A helical minibinder for NusB

The binder covers a mostly helical surface of NusB, a bacterial transcription antitermination protein, where aromatic and aliphatic side chains lie among polar ones and short stretches of loop. Nothing here was made or assayed: all structures and outcomes are computed.

Target sequence: MSNNRSKARAAALQGLYQWQLTGQDVDTIDVGFIFQGTRGIDQAYFQELLQGVPQQQQALDECLGPFLDRPINEVDPVECTILRIGAFELLFRSDIPYRVVLNEAIELAKRFGAEHGHRYVNGILDKVARKVRAIEFQAQASRRRLQTQR

Starting binder: MTKRKFEKIRFYLITTSNIIDYLEDMIRKSSGSGSKKLREYKKLLKRAKRINDKYYRELLRELRKQ

Predicted complex (target, then binder):
Amino acid sequence: MSNNRSKARAAALQGLYQWQLTGQDVDTIDVGFIFQGTRGIDQAYFQELLQGVPQQQQALDECLGPFLDRPINEVDPVECTILRIGAFELLFRSDIPYRVVLNEAIELAKRFGAEHGHRYVNGILDKVARKVRAIEFQAQASRRRLQTQR
Amino acid sequence: MTKRKFEKIRFYLITTSNIIDYLEDMIRKSSGSGSKKLREYKKLLKRAKRINDKYYRELLRELRKQ
């Protein structure tokens, strides 16, 4: 069930990485290679990410920008794409818990990103989540404090 | 070679191959225009080829360990 969406995120990362490097219309990207040998991809969710991230690029970059220490065009393309996917989910998929968004982004960064890129991704998306998912984030923090009390 | 390392090599080799094909086509279509866009495509193509070559060499190194 959730594994189908994890596969969709990884497939979307591949297509969006190409989009970011080439600037081509996302509709012209040959997605056939992405699906070769892969089963159980949530194709609707793949298409939502592949189409949605470029469509919302300005909103995503504005959301991420305050928490970046450099311009987004200076961020490594793989980590940049992962950040955009994560921001898209945090902003537009409130049905996905923020911890799931962060865990999935960290896993993509571990699999495909630079060494230690997952720490960078986690730090940025944690700050975004604190802002755009404030109620959900505060509830989680309160449960943690209660668990560490005698 | 670990699954994670092979998965990463495969990701980059497939994706940069697609990028190279696209950019070579765009350069061919733009060769008569002599534009800033043509120079940008050539710059991007060089970058994509460098990434592809890096991971191809990494694949060969990992296969020799077998």
């Amino acid at each position: 069930m959730s594994n189908n969406r994890s596969k969709a995120r990884a497939a979307a990362l591949q297509g969006l990485y190409q989009w970011q490097l080439t600037g081509q219309d996302v509709d012209t990207i040959d997605v056939g290679f992405i699906f070769q040998g892969t089963r159980g991809i949530d194709q609707a969710y793949f298409q939502e990410l592949l189409q949605g991230v470029p469509q919302q690029q300005q909103a995503l970059d504005e959301c991420l920008g305050p928490f970046l220490d450099r311009p987004i065009n200076e961020v490594d393309p793989v980590e940049c794409t992962i950040l955009r996917i994560g921001a898209f989910e945090l902003l537009f998929r409130s049905d996905i818990p923020y911890r799931v968004v962060l865990n999935e982004a960290i896993e993509l960064a571990k699999r495909f990103g630079a060494e230690h890129g997952h720490r960078y991704v986690n730090g940025i998306l944690d700050k975004v989540a604190r802002k755009v998912r404030a109620i959900e984030f505060q509830a989680q923090a309160s449960r943690r404090r209660l668990q560490t009390q005698r | 070679m670990t699954k994670r390392k092979f998965e990463k090599i495969r990701f980059y080799l497939i994706t940069t191959s697609n990028i190279i094909d696209y950019l070579e086509d765009m350069i061919r279509k733009s060769s008569g225009s002599g534009s800033k866009k043509l120079r940008e495509y050539k710059k991007l193509l060089k970058r994509a080829k460098r990434i592809n070559d890096k991971y191809y060499r990494e694949l060969l190194r990992e296969l020799r360990k077998q």

The binder meets NusB through its first helix, where swaps lie unless noted. Each design is built from, and compared with, the current lead, initially the starting binder.

Q: What does K8→Y do?

A: It is predicted to be very damaging. Binder K8 packs against target F112 and hydrogen-bonds to the backbone of target G113. Tyrosine keeps the packing but loses the bond, and a new one from binder R4 to the target K110 backbone apparently cannot compensate.

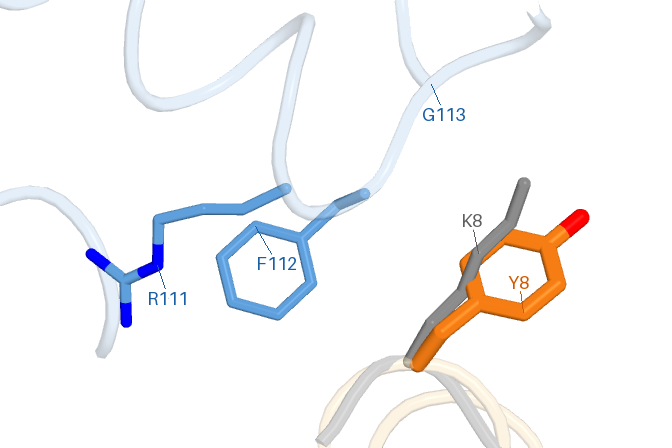
K8→Y beside target R111, F112 and G113, with the old side chain gray, the new one orange and target residues blue. The close-ups each come from a single predicted structure, whose polar contacts are dashed; a bond that most other predictions lack is treated as absent in the text.

Q: How does E7→D/K8→P fare?

A: It underperforms badly in silico. Aspartate preserves E7's salt bridge to target R111 and packing on F112, whereas proline loses the G113 bond and only grazes the target. Proline also strains helices, making it the likelier culprit.

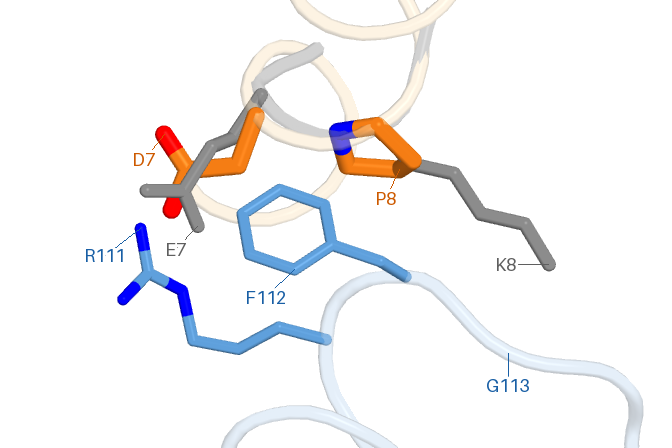
E7→D/K8→P near target R111, F112 and G113.

Q: What comes of E7→Y/I14→Y?

A: Predicted affinity decreases. Binder Y14 rests on target F33, which isoleucine hardly reached, but uncharged Y7 forfeits the R111 salt bridge and most contact with F112. That loss may outweigh the gain.

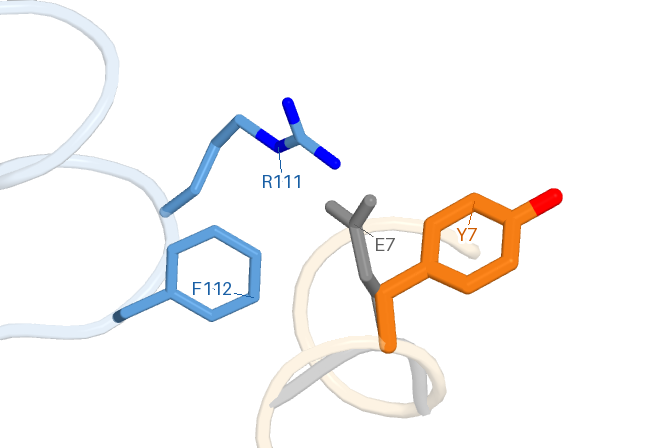
E7→Y near target R111 and F112.

Q: What happens with K8→I?

A: Predicted affinity decreases sharply. Isoleucine only brushes target R111 and F112 and cannot bond to G113. Binder E7 also loses its F112 packing, and T15 its bond to target Q14. Every replacement so far suggests that lysine's long reach and donor tip matter.

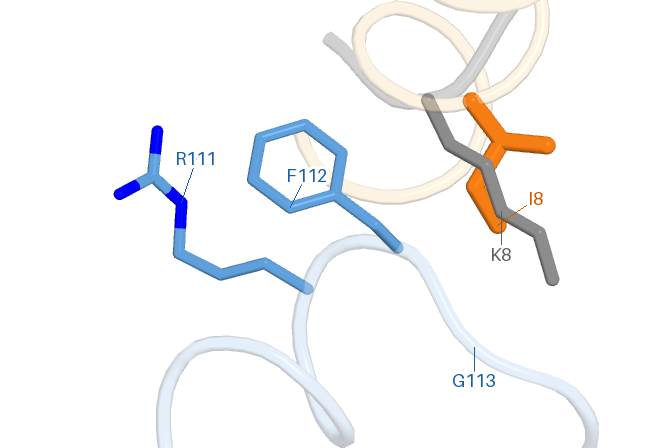
K8→I near target R111, F112 and G113.

Q: How does E7→Y/N18→I compare?

A: It is inferior by the score. Binder I18 lies against target F33 as asparagine did, while the R111 salt bridge disappears and binder T15 loses hold of target Q14. Both Y7 designs fall behind, which implicates the missing charge without isolating it.

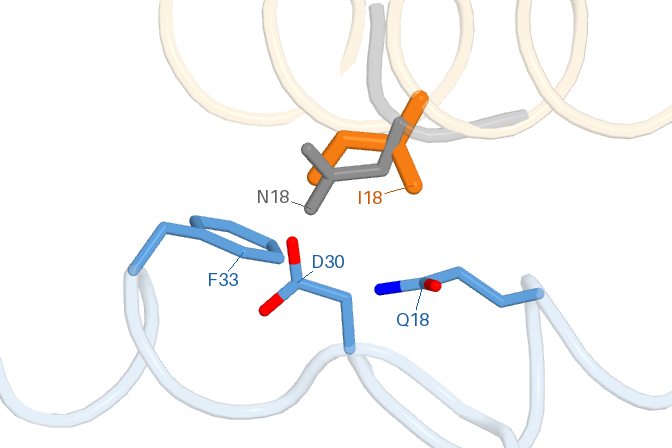
N18→I near target Q18, D30 and F33.

Q: What is the effect of F11→M?

A: It underperforms in silico. Binder F11 nestles against target L13, Q14 and F112, and methionine loses L13. A flexible chain probably fills this site less well than a broad ring.

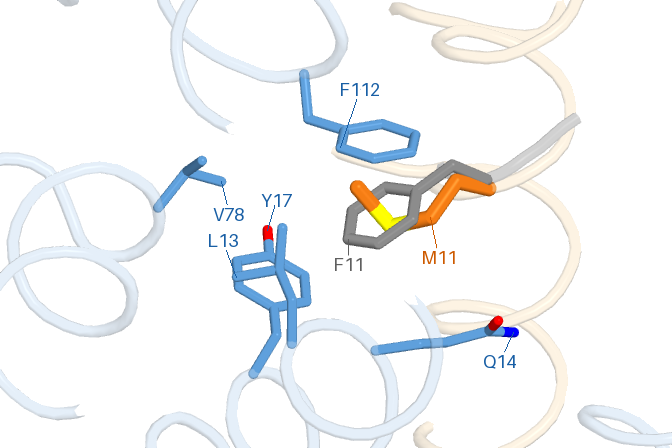
F11→M among target L13, Q14, Y17, V78 and F112.

Q: Where does Y12→R leave the binder?

A: It is far inferior by the score. Binder Y12 packs on target Y17 and V78 and bonds to the F112 backbone. Arginine keeps V78 and bonds to the G113 backbone instead, but gives up Y17. Binder E7's salt bridge and F11's contact with target L13 also vanish, suggesting that the ring helps seat the helix.

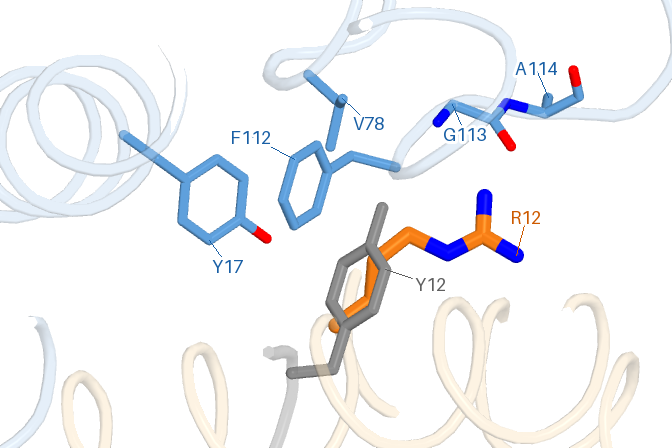
Y12→R near target Y17, V78, F112 and G113.

Q: What does L23→A change?

A: It is predicted to be advantageous and becomes the current lead. Neither side chain steadily touches NusB. Binder L44, on the second helix, now meets target T22, while binder T15 stops packing on target Q14. The helices may settle differently, but the L44 contact also appeared with F11→M, so the contacts leave the gain unexplained.

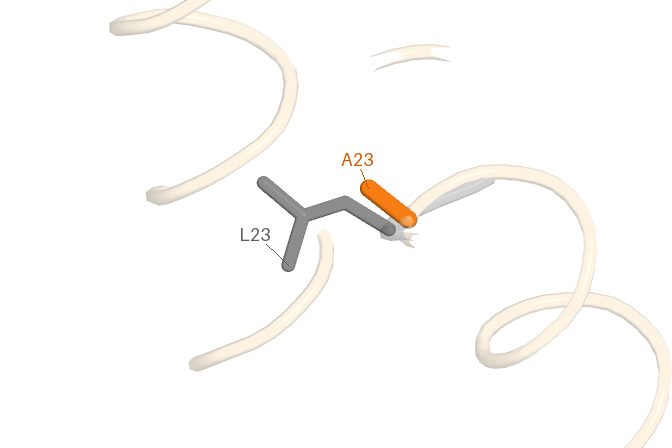
L23→A, with no target residue close enough to draw.

Q: What follows from I19→L?

A: Predicted affinity decreases. Isoleucine spans target Q18, L21 and T22, whereas leucine misses T22, and binder Y12 and T15 lose contacts too. The two are isomers, so the position of the branch seems to matter.

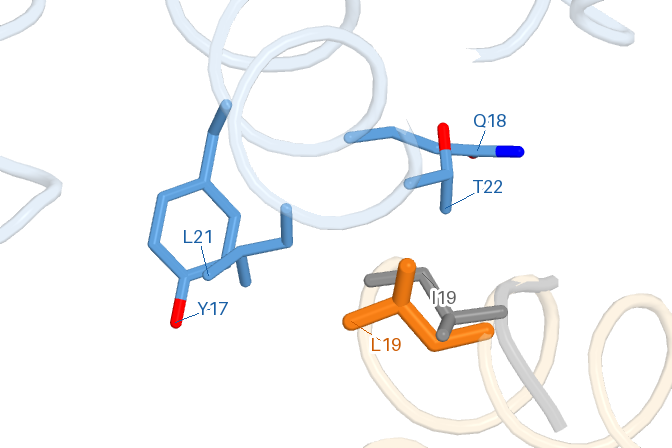
I19→L near target Y17, Q18, L21 and T22.

Q: How does the charge reversal R10→E fare?

A: It is predicted to be tolerated, with no real change, so the current lead stays. Arginine's hydrogen bond to the target Q36 backbone goes and glutamate makes no lasting contact, suggesting that the bond is worth little.

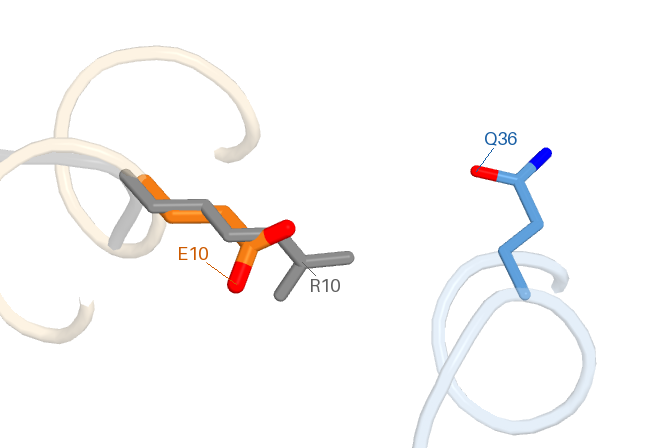
R10→E near target Q36.

Q: What about F11→I?

A: It is predicted to be severely damaging. In the current lead, F11 touches target L13, Q14, Y17 and F112; isoleucine retains only Q14 and F112. Binder E7's packing and T15's hydrogen bond also go. Hydrophobicity without the ring's reach appears insufficient.

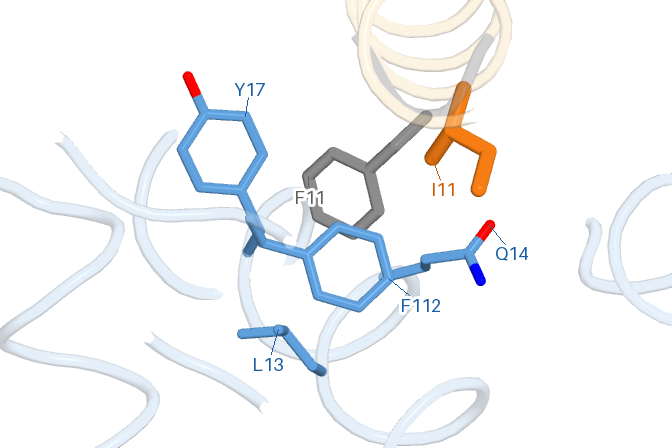
F11→I among target L13, Q14, Y17 and F112.

Q: What does R4→N/Y12→F do?

A: It is about level by the score and is not carried forward. Asparagine loses R4's salt bridge to target E107 and most contact with R111. Binder F12 loses the backbone bond to target F112 but still packs on Y17 and V78. Unless the swaps offset each other, neither polar link is essential.

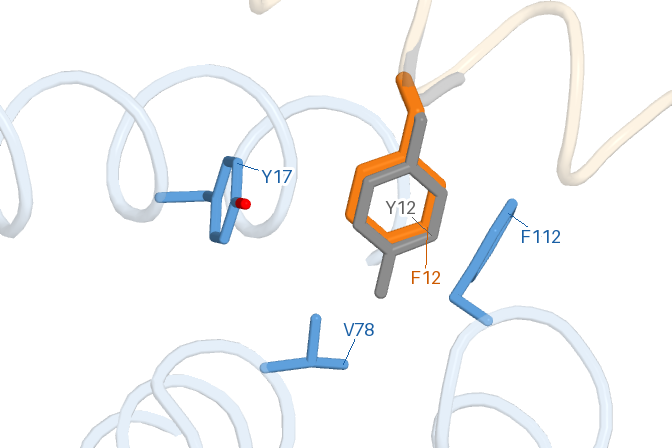
Y12→F near target Y17, V78 and F112.

Q: How does Y12→F/T15→A perform?

A: It outperforms the current lead in silico and replaces it. Binder F12 keeps target Y17 and V78 without the backbone bond. Binder A15 still touches Y17 but drops threonine's bond to target Q14 and packing on Q18. Burying fewer hydroxyls may help, as may alanine's preference for helices, though neither swap is tested alone.

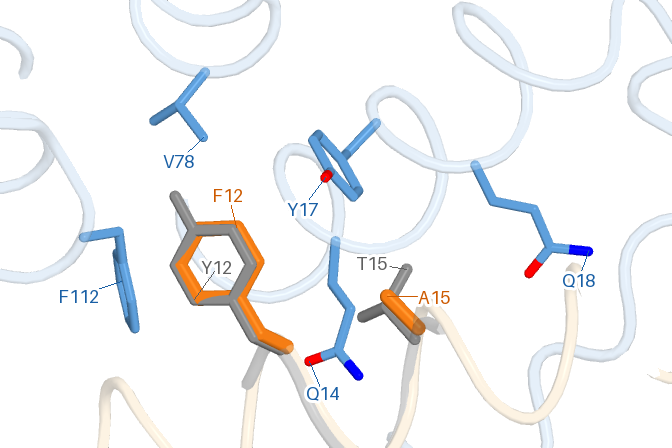
Y12→F/T15→A near target Q14, Y17, Q18, V78 and F112.

Q: What results from F12→Y/Y22→L?

A: The pair is inferior by the score. Binder Y12 regains its bond to the target F112 backbone, L22 touches target T22 and Q24 as tyrosine did, and new bonds form to target Q14 and Q18. These contacts do not explain the decline, and either swap could be responsible.

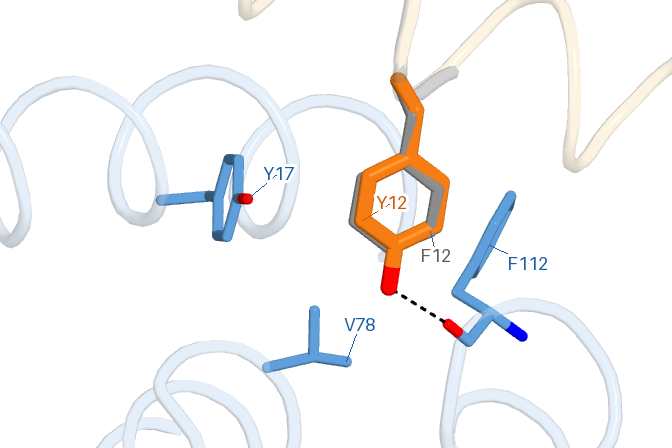
F12→Y near target Y17, V78 and F112.

Q: What is the outcome of R4→Y/F11→V?

A: Predicted affinity decreases. Binder Y4 leans on target R111, as arginine does in the current lead, but valine loses target L13 and Y17. The smaller residue at 11 is the likelier cause, despite extra packing from binder F12 and I19.

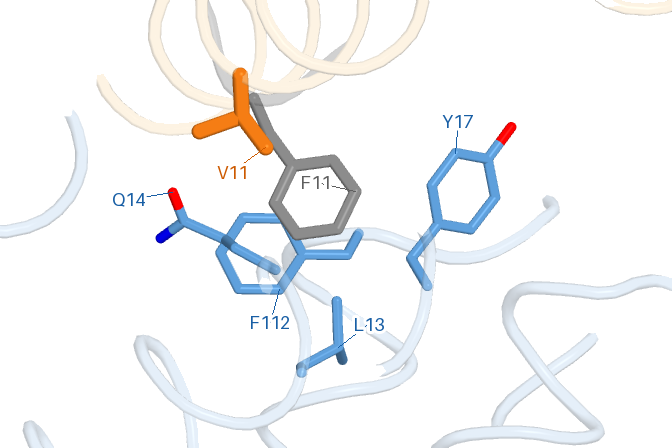
F11→V among target L13, Q14, Y17 and F112.

Q: What does K5→L bring?

A: It is predicted to be neutral and is not kept. Neither residue has a stable target contact, and new packing between binder I14 and target F33 makes no evident difference.

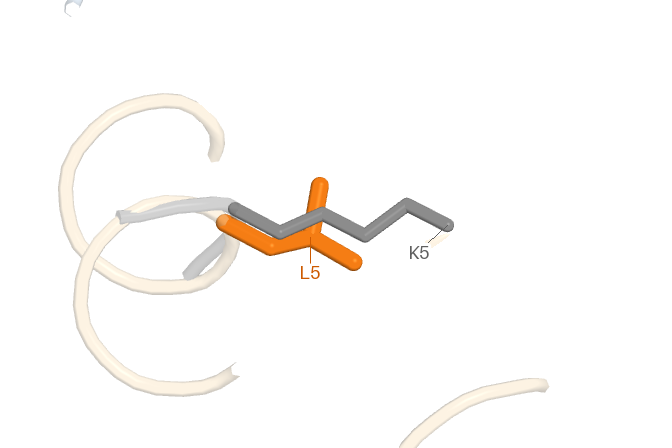
K5→L, with no target residue close enough to draw.

Q: How does F11→V/Y22→F turn out?

A: It underperforms in silico. Binder F22 preserves the packing on target T22 and Q24, while valine again loses L13 and Y17. The repeated loss points toward position 11, although valine is never tried alone.

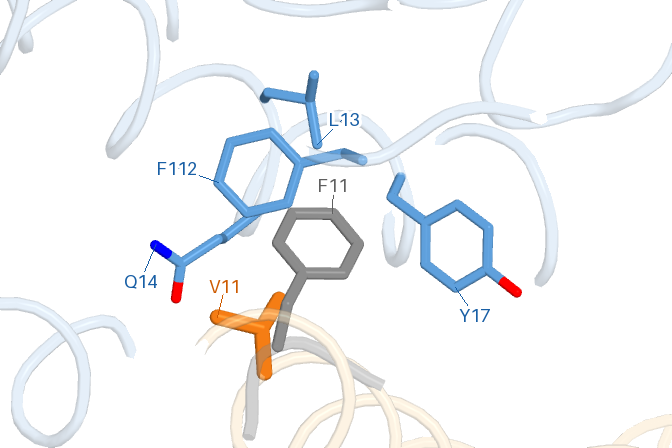
F11→V beside target L13, Q14, Y17 and F112.

Q: What happens with R10→Q?

A: Predicted affinity is essentially unchanged, and the current lead stands. Arginine now only skims target Q36 and glutamine has no steady partner, consistent with a peripheral position.

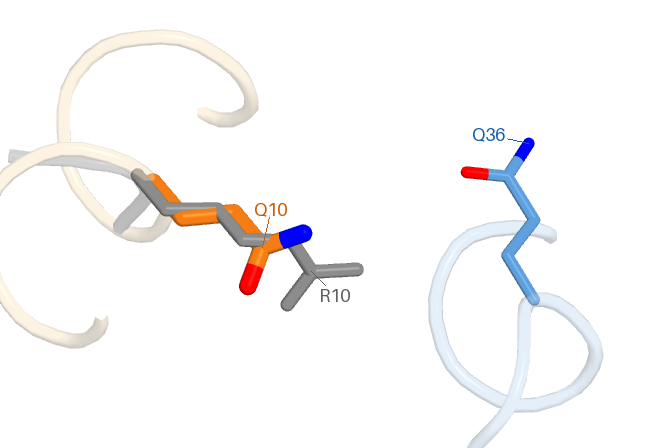
R10→Q near target Q36.

Q: What does I14→F/L60→A do?

A: The pair is predicted to be tolerated, without a gain, and is not adopted. Binder F14 packs against target D30, V31 and F33, where isoleucine scarcely touched Q14 and F33. Position 60, on the second helix, stays clear of NusB. Either the added packing is worth little or the alanine cancels it.

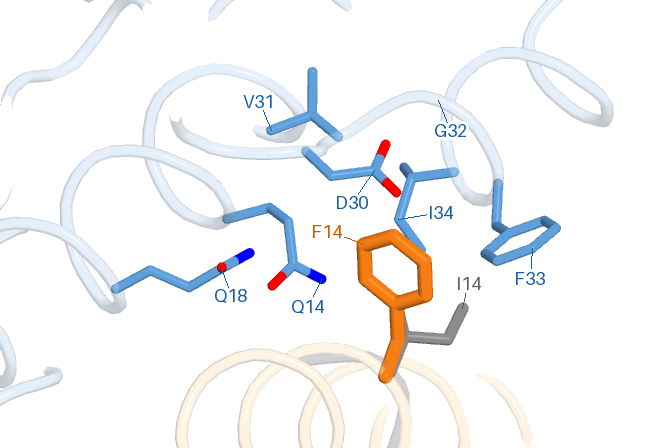
I14→F near target Q14, Q18, D30, V31 and F33.

The best design overall carries Y12→F/T15→A/L23→A. It is superior to the starting binder by the score, and its interface is confidently predicted.

Final binder: MTKRKFEKIRFFLIATSNIIDYAEDMIRKSSGSGSKKLREYKKLLKRAKRINDKYYRELLRELRKQ

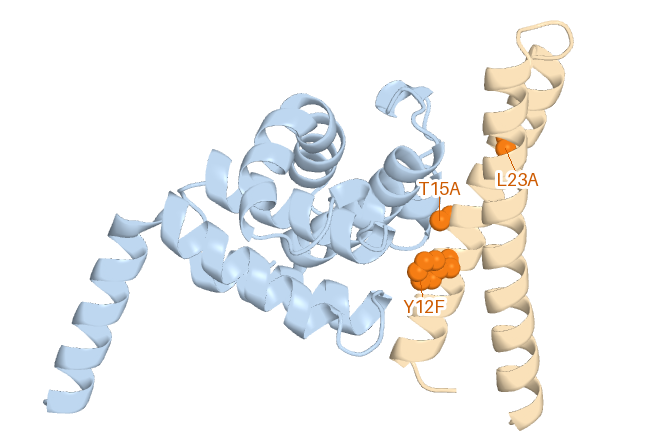
The final complex, with the target pale blue, the binder pale orange and side chains that differ from the start as orange spheres.

For this target, the predictions favor a helix with phenylalanine at 11, against target L13, Q14, Y17 and F112, and an aromatic ring at 12, against target Y17 and V78. They favor lysine at 8, reaching the target G113 backbone, and probably an acidic residue at 7 to pair with target R111. Farther along, isoleucine at 19 covers target Q18, L21 and T22, with binder Y22 and L44 packing nearby. Alanine suits 23 and, alongside F12, suits 15. Positions 5 and 10 look permissive, and extra bulk at 14 shows no benefit in the pairs tried.

The predictions argue against tyrosine, isoleucine or proline at 8, nonaromatic residues at 11, arginine at 12, leucine at 19 and, less certainly, tyrosine at 7.